Designing an antibody Fv against a MoaD/ThiS family protein

The surface covered by this antibody Fv takes in exposed strands, neighbouring loops, a short helix and the C-terminal tail of its target, a MoaD/ThiS family protein from Chloroflexota. All structures and binding effects here are model predictions, and experiments might show otherwise.

Target: MRVTLFANFREHAGVKSFDLDLPACTTVQQAVEAIIQRYPALRRHWLNEAGEIHAHVHIFVNGEEYLTLPEAERTLLQPQDSLDFFPPVAGGQL

Starting design: VH: EVKLEESGGGLVQPGGSMKLSCVASRFSEILIIINWVRQSPEKGLEWVAQIKSKAQNFATHYAESVKGRFTISRDDSKSSVYLQMNNLRAEDTGIYYCTGILYDNWGQGTLVTVSA VL: DIVMTQAAPSVPVTPGESVSISCRSSKSLSKSKSYDLIYWFLQRPGQSPQLLIYRASILASGVPDRFSGSGSGTAFTLRISRVEAEDVGVYYCMQLLRRPFTFGAGTKLELK

Predicted complex (target, then binder):
Amino acid sequence: MRVTLFANFREHAGVKSFDLDLPACTTVQQAVEAIIQRYPALRRHWLNEAGEIHAHVHIFVNGEEYLTLPEAERTLLQPQDSLDFFPPVAGGQL
Amino acid sequence: EVKLEESGGGLVQPGGSMKLSCVASRFSEILIIINWVRQSPEKGLEWVAQIKSKAQNFATHYAESVKGRFTISRDDSKSSVYLQMNNLRAEDTGIYYCTGILYDNWGQGTLVTVSA
Amino acid sequence: DIVMTQAAPSVPVTPGESVSISCRSSKSLSKSKSYDLIYWFLQRPGQSPQLLIYRASILASGVPDRFSGSGSGTAFTLRISRVEAEDVGVYYCMQLLRRPFTFGAGTKLELK
């Protein structure tokens, strides 16, 4: 599957995008954990102390936000899927 | 920071055609999913269309009100997304914005006026 | 389509007061037990929409903490404490649960 990192996640990992080859029946949560094993600097940005995905991290599966999918973080991934990771959004000036 | 800039708006008669452009600075060549959103006094803000990136095979989605008349496309070598609008109607009048998948970055808008 | 309703077209406010802006959805915006998929925007006169709050209650980076969002399911509120002159504009809610993504009609904040 194709993984793309945006904004400061690129700097933390040192890479913009890469292919991730995971077993059949890998979930979004498991893909997150596997990426962190490869790029450990992402852990404190992506997971809380309980190992849950941070509320301000946006993950898109084939361009669809994972929270809109029926299984959310348990969504099963396919080899041809894309995963896009966005950090907390910046607002405009007030 | 990515900046988005729309262009190509103007005055057009009903039934006419127009092509809008959205140019992104610092656009990663394959990575940004782009939406068009329009704004009119009578209908307010309306989502119009989306084009996904190469990683999603450039998949597209349209609002029902524009389906069959509007075509979203992109040229990543020019950091550009386009909205081809055909068979324009008065209700298509408005300011057209491009914005990213998170809706946290908007261009300045380009005005489209469909008037006899 | 999910209809987003902002019942108040405008809200007058004196600088320094607090104000609440309401938004209702025709369907529940709760999906994965954690977050409601609703965004809040400010559009100042002559400007593009500016994201303030996402997922009902999370402030976008750089937005002052006098702004807050609350609510769940079908009823949502944007609160502004100690309103300032720069807060003038139209506030929109938007659902991102499913296409077509839809906006409320807007609530104009006016200083009195």
């Amino acid at each position: 599957m194709r993984v793309t990192l945006f904004a400061n996640f690129r700097e933390h990992a040192g890479v913009k995008s890469f292919d991730l080859d995971l077993p059949a029946c890998t979930t979004v949560q498991q893909a997150v954990e596997a990426i962190i094993q490869r790029y450990p600097a992402l852990r404190r940005h992506w997971l809380n102390e309980a190992g849950e995905i941070h509320a301000h991290v946006h993950i898109f599966v084939n361009g669809e936000e994972y929270l809109t999918l029926p299984e959310a973080e348990r969504t099963l991934l396919q080899p041809q899927d894309s995963l896009d990771f966005f950090p907390p959004v910046a607002g405009g000036q007030l | 920071e990515v900046k988005l800039e729309e262009s190509g708006g103007g005055l057009v008669q009903p039934g006419g055609s127009m092509k809008l452009s959205c140019v992104a600075s610092r656009f990663s060549e394959i990575l940004i999913i782009i939406n068009w959103v329009r704004q009119s006094p009578e209908k307010g803000l309306e989502w119009v269309a989306q084009i996904k990136s190469k990683a999603q095979n450039f998949a597209t989605h349209y609002a029902e009100s524009v389906k069959g008349r509007f075509t979203i496309s992109r040229d990543d070598s020019k950091s550009s997304v386009y909205l081809q609008m055909n068979n324009l109607r008065a209700e298509d009048t408005g300011i057209y914005y491009c914005t990213g998948i998170l809706y946290d970055n908007w261009g300045q808008g380009t005005l489209v006026t469909v008037s006899a | 389509d999910i209809v987003m309703t902002q019942a108040a077209p405008s809200v007058p406010v004196t600088p320094g007061e607090s104000v609440s802006i309401s938004c209702r959805s025709s369907k529940s915006l709760s999906k994965s037990k954690s977050y409601d998929l609703i965004y809040w925007f400010l559009q100042r006169p002559g400007q593009s929409p500016q994201l303030l709050i996402y997922r009902a209650s999370i402030l976008a980076s750089g937005v002052p903490d006098r702004f807050s969002g609350s609510g769940s399911g079908t009823a949502f509120t944007l609160r502004i404490s100690r309103v300032e002159a720069e807060d003038v504009g139209v506030y929109y809610c938007m659902q991102l649960l499913r296409r077509p993504f839809t906006f409320g009609a807007g609530t104009k904040l006016e200083l009195k």

Numbering is sequential along each chain, not by an antibody convention. Binder residues are marked heavy-chain or light-chain, and unmarked residues in the text belong to the target. The starting design is the first running best.

The first variant is light-chain Y39Q+Y54W+R55Y. Light-chain Y39 grazes H58, light-chain Y54 rests on H58 and V89, and light-chain R55 touches L67, hydrogen-bonds to the A55 backbone and forms a salt bridge with E65. The variant scores far below the start. No reliable pose emerges, though losing the charge partner of E65 is a plausible cause.

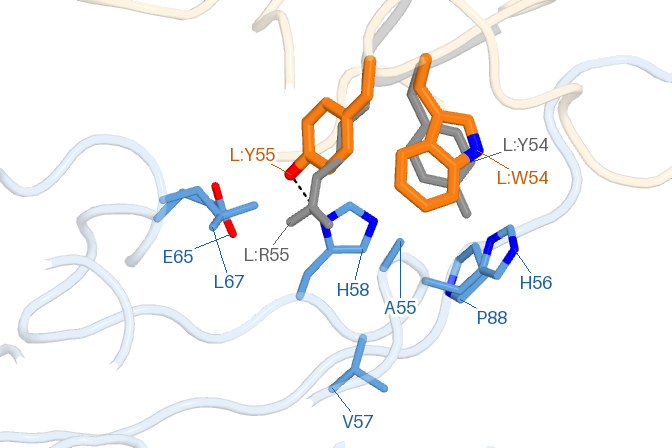
Light-chain R55Y+Y54W near H58, E65 and L67, with old side chains gray, new ones orange and target residues blue. In every panel, a dashed line is a polar contact in that particular model; only those that persist from model to model count as bonds in the text.

Next comes heavy-chain Q56R with light-chain S61V. The glutamine touches N62 and G63 and hydrogen-bonds to S82 and D84, while the serine pairs backbones with V89 and G91. The modelled interface deteriorates. Arginine gains a salt bridge with D84, but apparently too little to offset the lost bonds to S82 and G91.

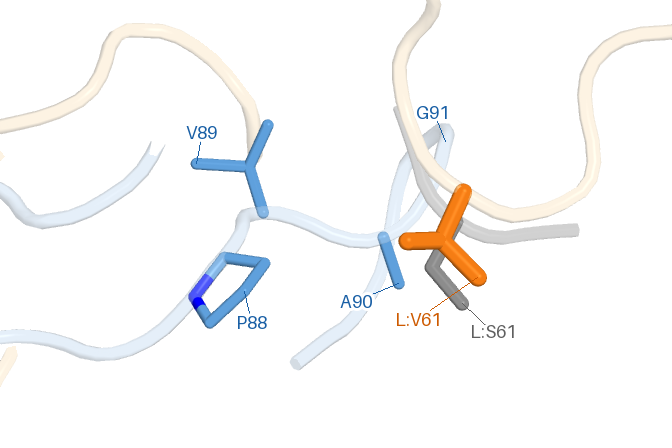
Light-chain S61V beside V89, A90 and G91.

Heavy-chain K52S is combined with light-chain L37Q+Y54I+A60I. The lysine binds E64 and the N62 backbone, the leucine covers L67 and T68, the tyrosine meets H58 and V89, and the alanine skims the tail. Binding is predicted to be far weaker. Without a dependable pose, the cause cannot be localized.

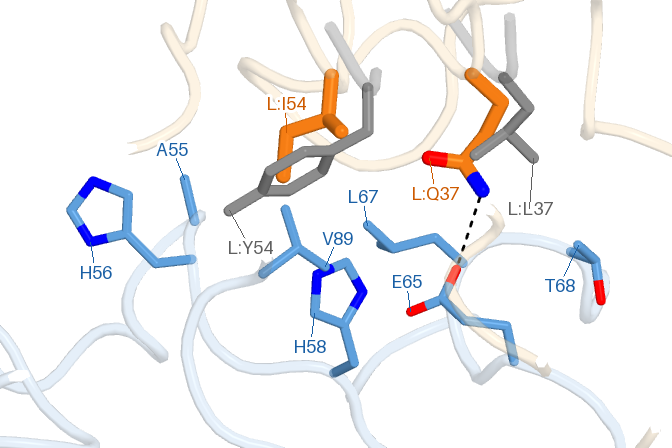
Light-chain L37Q+Y54I with H58, L67, T68 and V89.

Heavy-chain L102V with light-chain Y39R alters a CDR-H3 leucine lying across H58, F60, F86 and V89, and the tyrosine at the edge of H58. This pair is inferior by the score. The pose shifts, valine reaches only F60 and E65, and arginine adds little. The shorter side chain probably cannot span the hydrophobic patch.

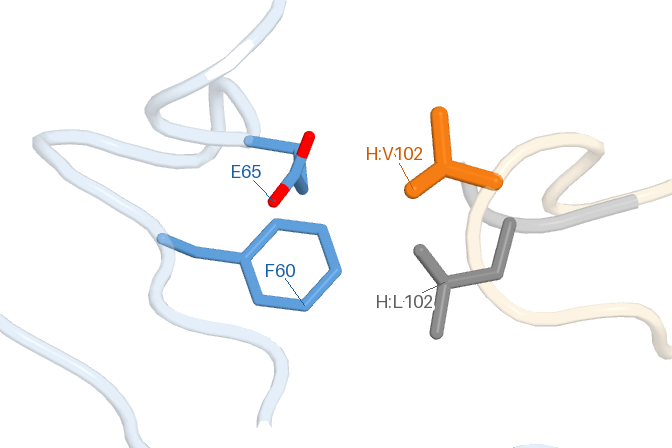
Heavy-chain L102V near F60 and E65, with the old binder laid onto the new pose.

In heavy-chain I32F with light-chain K31N+L37M, the isoleucine has no stable contact, the lysine touches T68, and the leucine touches L67 and T68. The variant is predicted to bind more tightly and becomes the running best. Phenylalanine lies against F6, F60, D84 and F86, asparagine hydrogen-bonds to the L67 backbone, and methionine keeps T68. A ring suits these aromatic strands, although the three changes share the credit.

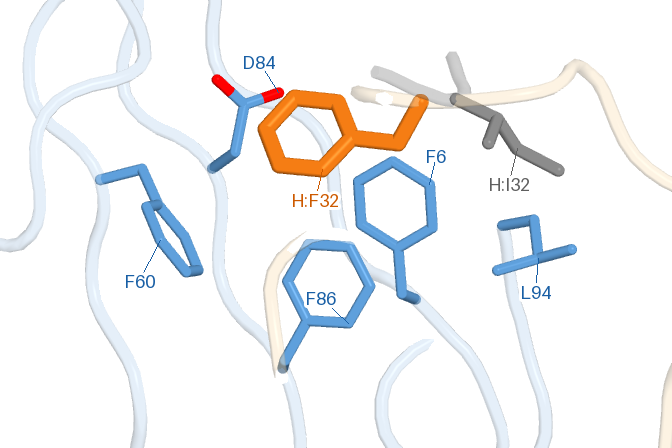
Heavy-chain I32F among F6, F60, D84 and F86.

Heavy-chain L31Q+I33F replaces a leucine that now has no lasting contact and an isoleucine resting on G63. It scores below the running best. Glutamine reaches F6 and the new ring stays on G63, but heavy-chain F32 loses F6, suggesting that its neighbours disturb its seating.

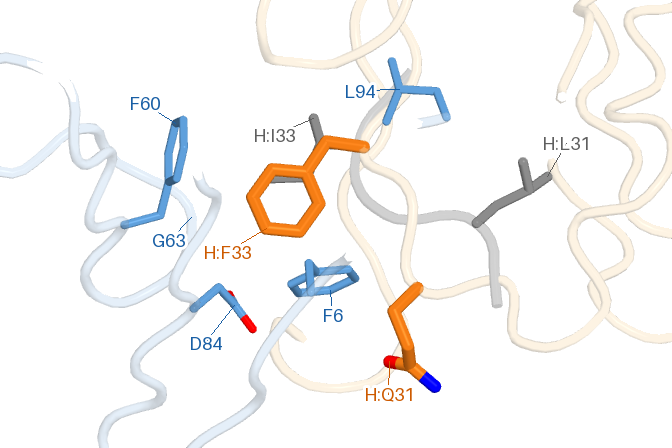
Heavy-chain I33F+L31Q near F6, F60 and G63.

Heavy-chain F32Y+I33L comes with light-chain M37R+L97I. The phenylalanine covers the aromatic patch, the isoleucine meets G63, and both light-chain residues touch T68. The changes are predicted to destabilize the complex greatly. Yet tyrosine adds a hydrogen bond to D84 and arginine a salt bridge with E65, while the other two contacts fade. The contacts do not explain so large a drop.

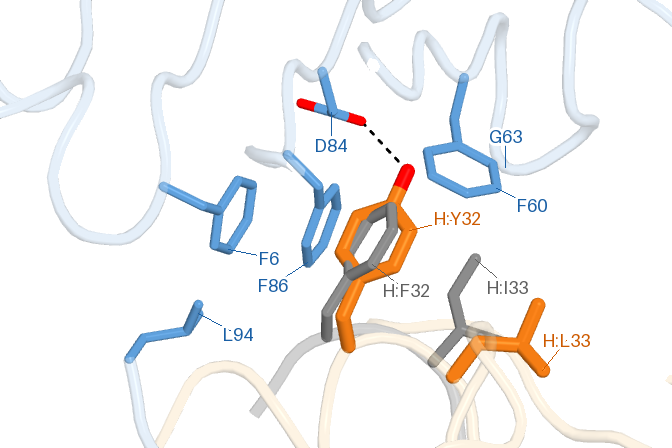
Heavy-chain F32Y+I33L with F6, F60, G63, D84 and F86.

Heavy-chain F32M+I33R+Q56S with light-chain R99G alters the contacts to the aromatic patch, G63, S82 and D84, along with a light-chain salt bridge to E64. The result is far inferior by the score. No pose is trustworthy, perhaps because several anchors go at once.

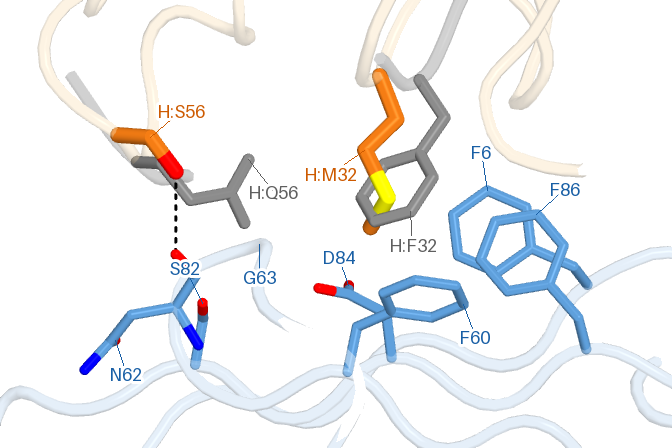
Heavy-chain F32M+Q56S with F6, F60, N62, S82, D84 and F86.

Heavy-chain L31M joins light-chain K33N+R99Y. The leucine has no regular partner, the lysine touches E73, and the arginine pairs with E64. Predicted binding is much weaker, and the pose is unresolved. Removing two positive charges opposite glutamates may be responsible.

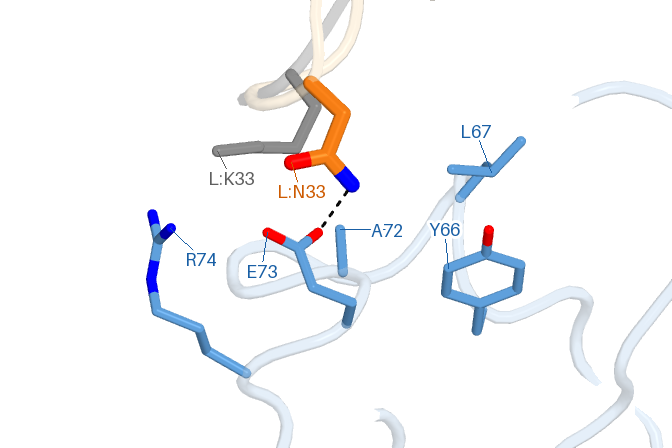
Light-chain K33N near L67, A72 and E73.

Light-chain Y35I+A60V changes a tyrosine on A55 and L67 and an alanine without a persistent contact. The modelled interface improves, and both changes enter the running best. Isoleucine keeps L67, valine reaches V89, and light-chain Y54 and K33 pick up V89 and A72, respectively. Better nonpolar enclosure of V89 is a likely contributor.

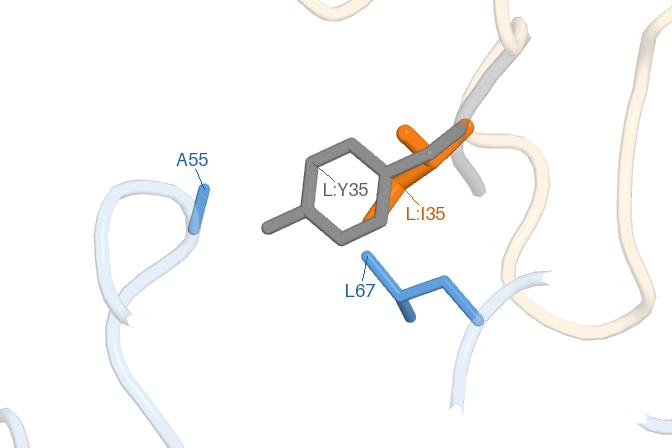
Light-chain Y35I beside A55 and L67.

Heavy-chain F32G+L102Q is paired with light-chain Y54N+R55G. The heavy-chain residues share F60 and F86, the tyrosine touches H56, H58 and V89, and the arginine binds E65 and the A55 and V57 backbones. The variant scores far below the running best. It has no credible pose, presumably because small or polar replacements abandon much of the central packing.

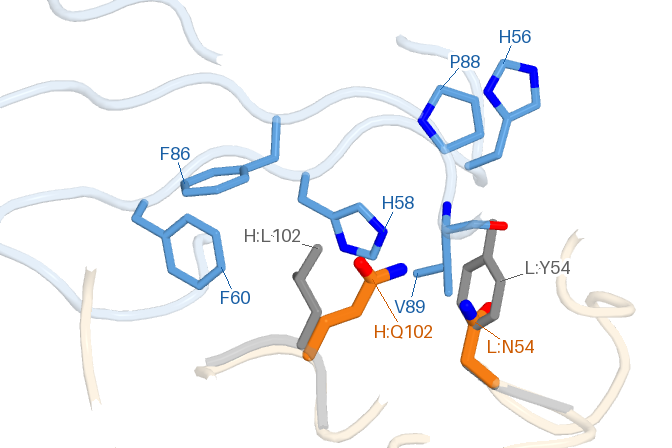
Heavy-chain L102Q and light-chain Y54N near H58, F60, F86 and V89, with the variant laid onto the earlier pose.

Heavy-chain F32N with light-chain V60L exchanges the ring on the aromatic patch and the valine on V89. The pair is predicted to bind more weakly. Asparagine hydrogen-bonds to D84 and keeps F86 but loses F6 and F60. Leucine retains V89, while light-chain Y54 loses it. One polar bond seems a poor trade for this packing.

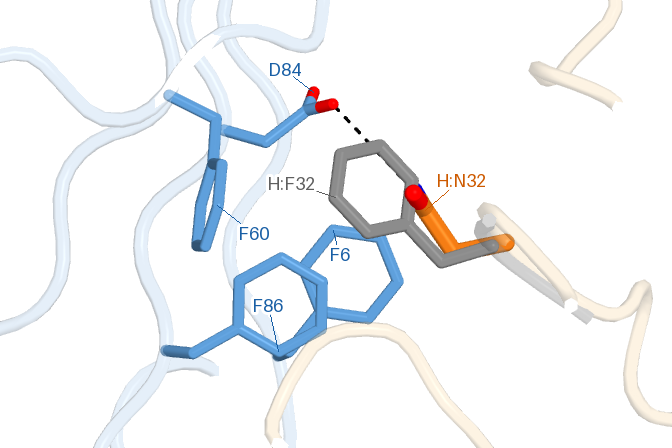
Heavy-chain F32N with F6, F60, D84 and F86.

Light-chain R55S+S61P replaces the arginine that holds A55, V57, E65 and L67 and the serine whose backbone pairs with V89. The modelled interface deteriorates sharply. The new serine has no consistent partner, and proline only brushes V89. Serine is probably too short, and proline has no backbone NH to donate.

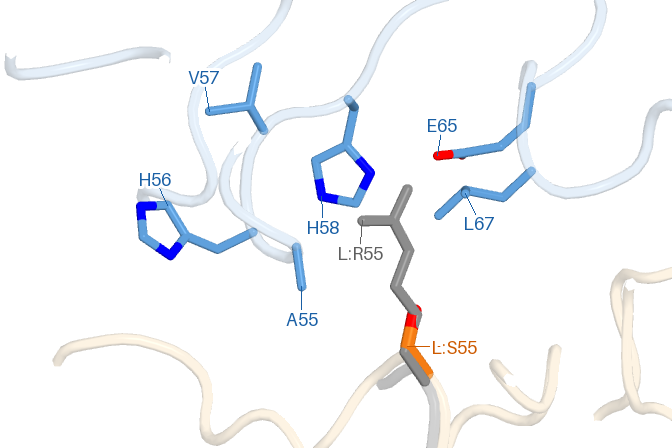
Light-chain R55S with A55, V57, E65 and L67.

Heavy-chain F32I with light-chain N31K+I35Y+M37L restores four starting residues. The phenylalanine covers the strands, and all three light-chain residues touch L67, the asparagine also through a hydrogen bond. This variant is inferior by the score. Contacts with A55 and T68 return, but isoleucine misses F60 and D84, the hydrogen bond disappears, and light-chain K33 loses A72 and E73. The losses apparently outweigh the gains.

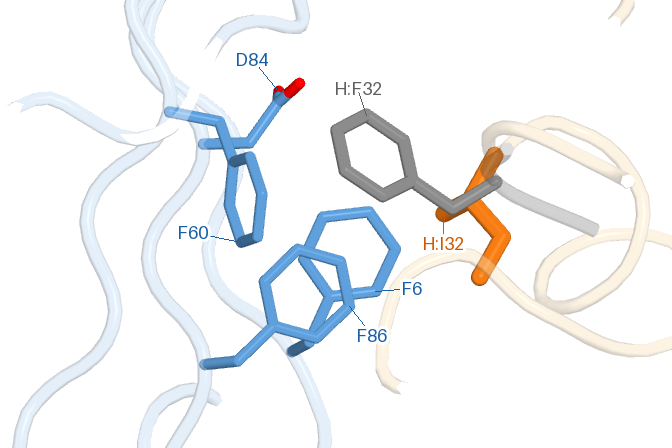
Heavy-chain F32I against F6, F60, D84 and F86.

Heavy-chain I101K+L102I with light-chain V60A alters an isoleucine on F60, the leucine spanning H58, F60, F86 and V89, and the valine on V89. The changes are predicted to destabilize the complex. Lysine touches F60 and F86, the new isoleucine keeps only H58 and V89, and alanine hardly reaches V89. Thinner packing and a charge beside aromatic rings could both contribute.

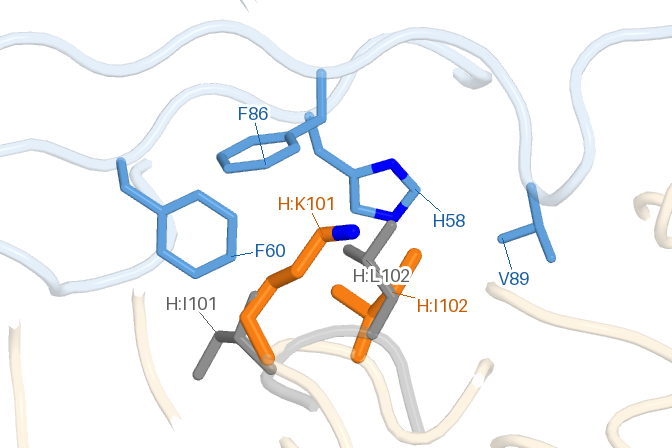
Heavy-chain L102I+I101K near H58, F60, F86 and V89.

Heavy-chain F32P+Q56N comes with light-chain S32Y. The phenylalanine covers the aromatic patch, the glutamine bonds to S82 and D84, and the serine bonds to the P70 backbone. It scores below the running best. Proline merely grazes F6 and F86, asparagine keeps N62 and S82 but loses G63 and D84, and tyrosine trades the hydrogen bond for contact with A72. Any of these losses may matter.

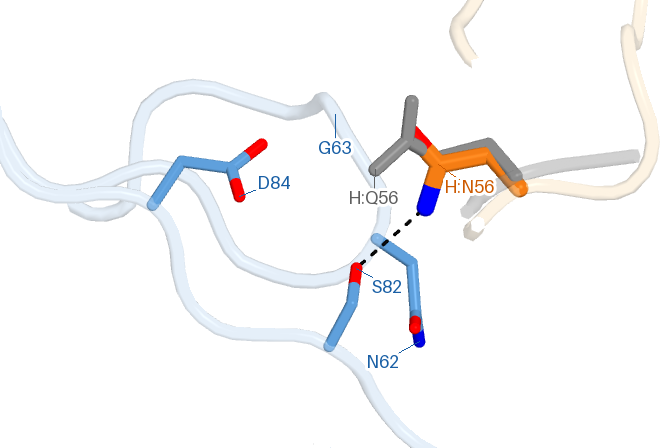
Heavy-chain Q56N beside N62, G63, S82 and D84.

Heavy-chain F32N is now combined with light-chain Y54V+R55W+L96R. Besides the ring on the strands, this replaces the tyrosine on H56, H58 and V89, the arginine paired with E65, and a leucine skimming T68. Predicted binding is weaker. Asparagine touches only F6 and F86, valine loses contact, and the new arginine barely engages. Tryptophan has no salt bridge but keeps L67 and the A55 backbone bond, which may limit the damage.

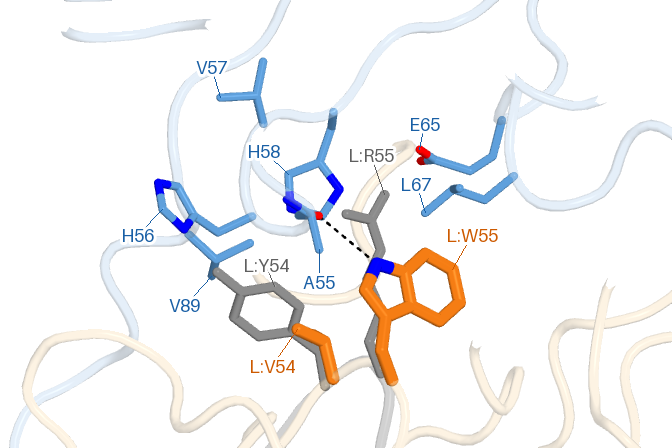
Light-chain R55W+Y54V with A55, H58, E65, L67 and V89.

In heavy-chain E29D+A55E+D104S with light-chain L97F, the glutamate has no firm contact, the alanine skims S82, the aspartate touches V89, and the leucine grazes T68. The variant is superior by the score, and all four changes are kept. The new aspartate forms a salt bridge with R10, phenylalanine rests on T68, and light-chain R98 gains a hydrogen bond to the T68 backbone. The new glutamate and serine make only marginal contacts. Added contacts at the rim may explain the gain, but no change is isolated.

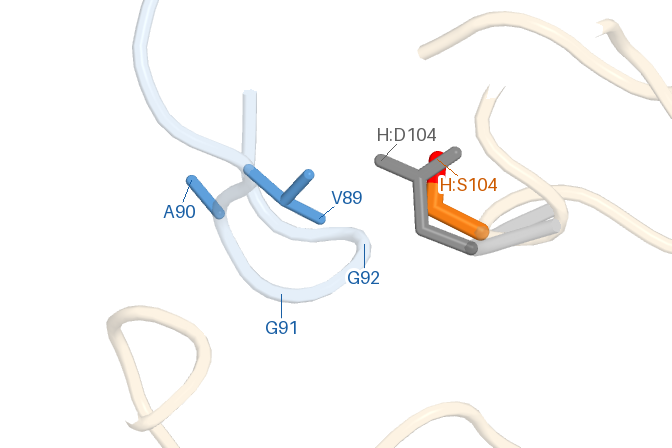
Heavy-chain D104S near V89, A90, G91 and G92.

This last variant is the overall best, with a confidently modelled interface, and it scores far above the start. It carries heavy-chain E29D+I32F+A55E+D104S and light-chain K31N+Y35I+L37M+A60V+L97F.

Final design: VH: EVKLEESGGGLVQPGGSMKLSCVASRFSDILFIINWVRQSPEKGLEWVAQIKSKEQNFATHYAESVKGRFTISRDDSKSSVYLQMNNLRAEDTGIYYCTGILYSNWGQGTLVTVSA VL: DIVMTQAAPSVPVTPGESVSISCRSSKSLSNSKSIDMIYWFLQRPGQSPQLLIYRASILVSGVPDRFSGSGSGTAFTLRISRVEAEDVGVYYCMQLFRRPFTFGAGTKLELK

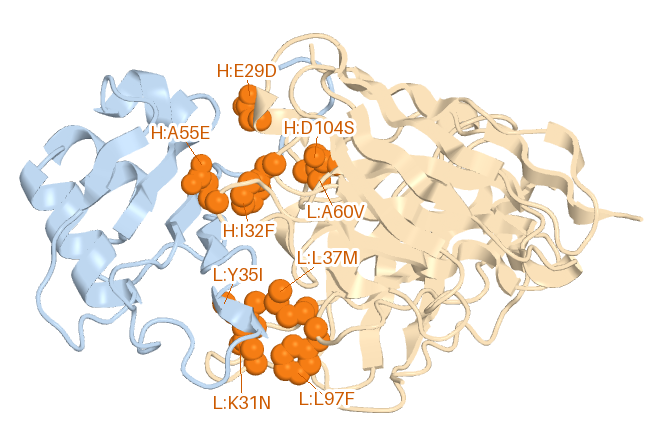
The final complex, with the target pale blue, the binder pale orange and side chains that differ from the start as orange spheres.

Every variant combines changes, so preferences at single positions remain inferences. The predictions favor nonpolar cover for the patch around F6, F60, F86 and V89, supplied by heavy-chain F32, I101 and L102 and light-chain Y54 and V60. Around it they favor long positive side chains facing glutamates: light-chain R55 at E65, heavy-chain K52 and light-chain R99 at E64, and light-chain K33 at E73. Heavy-chain D29 supplies the opposite charge for R10. The helix at L67 and T68 suits nonpolar light-chain I35, M37 and F97, with backbone hydrogen bonds from light-chain N31 and R98, while heavy-chain Q56 bonds to S82 and light-chain S61 pairs with the V89 backbone.

The predictions disfavor small or polar replacements over the aromatic patch, β-branched residues at heavy-chain position 102, proline at light-chain position 61, and removal of the positive charges facing E64 and E65. They also caution against trusting a new salt bridge or hydrogen bond when established contacts are lost alongside it.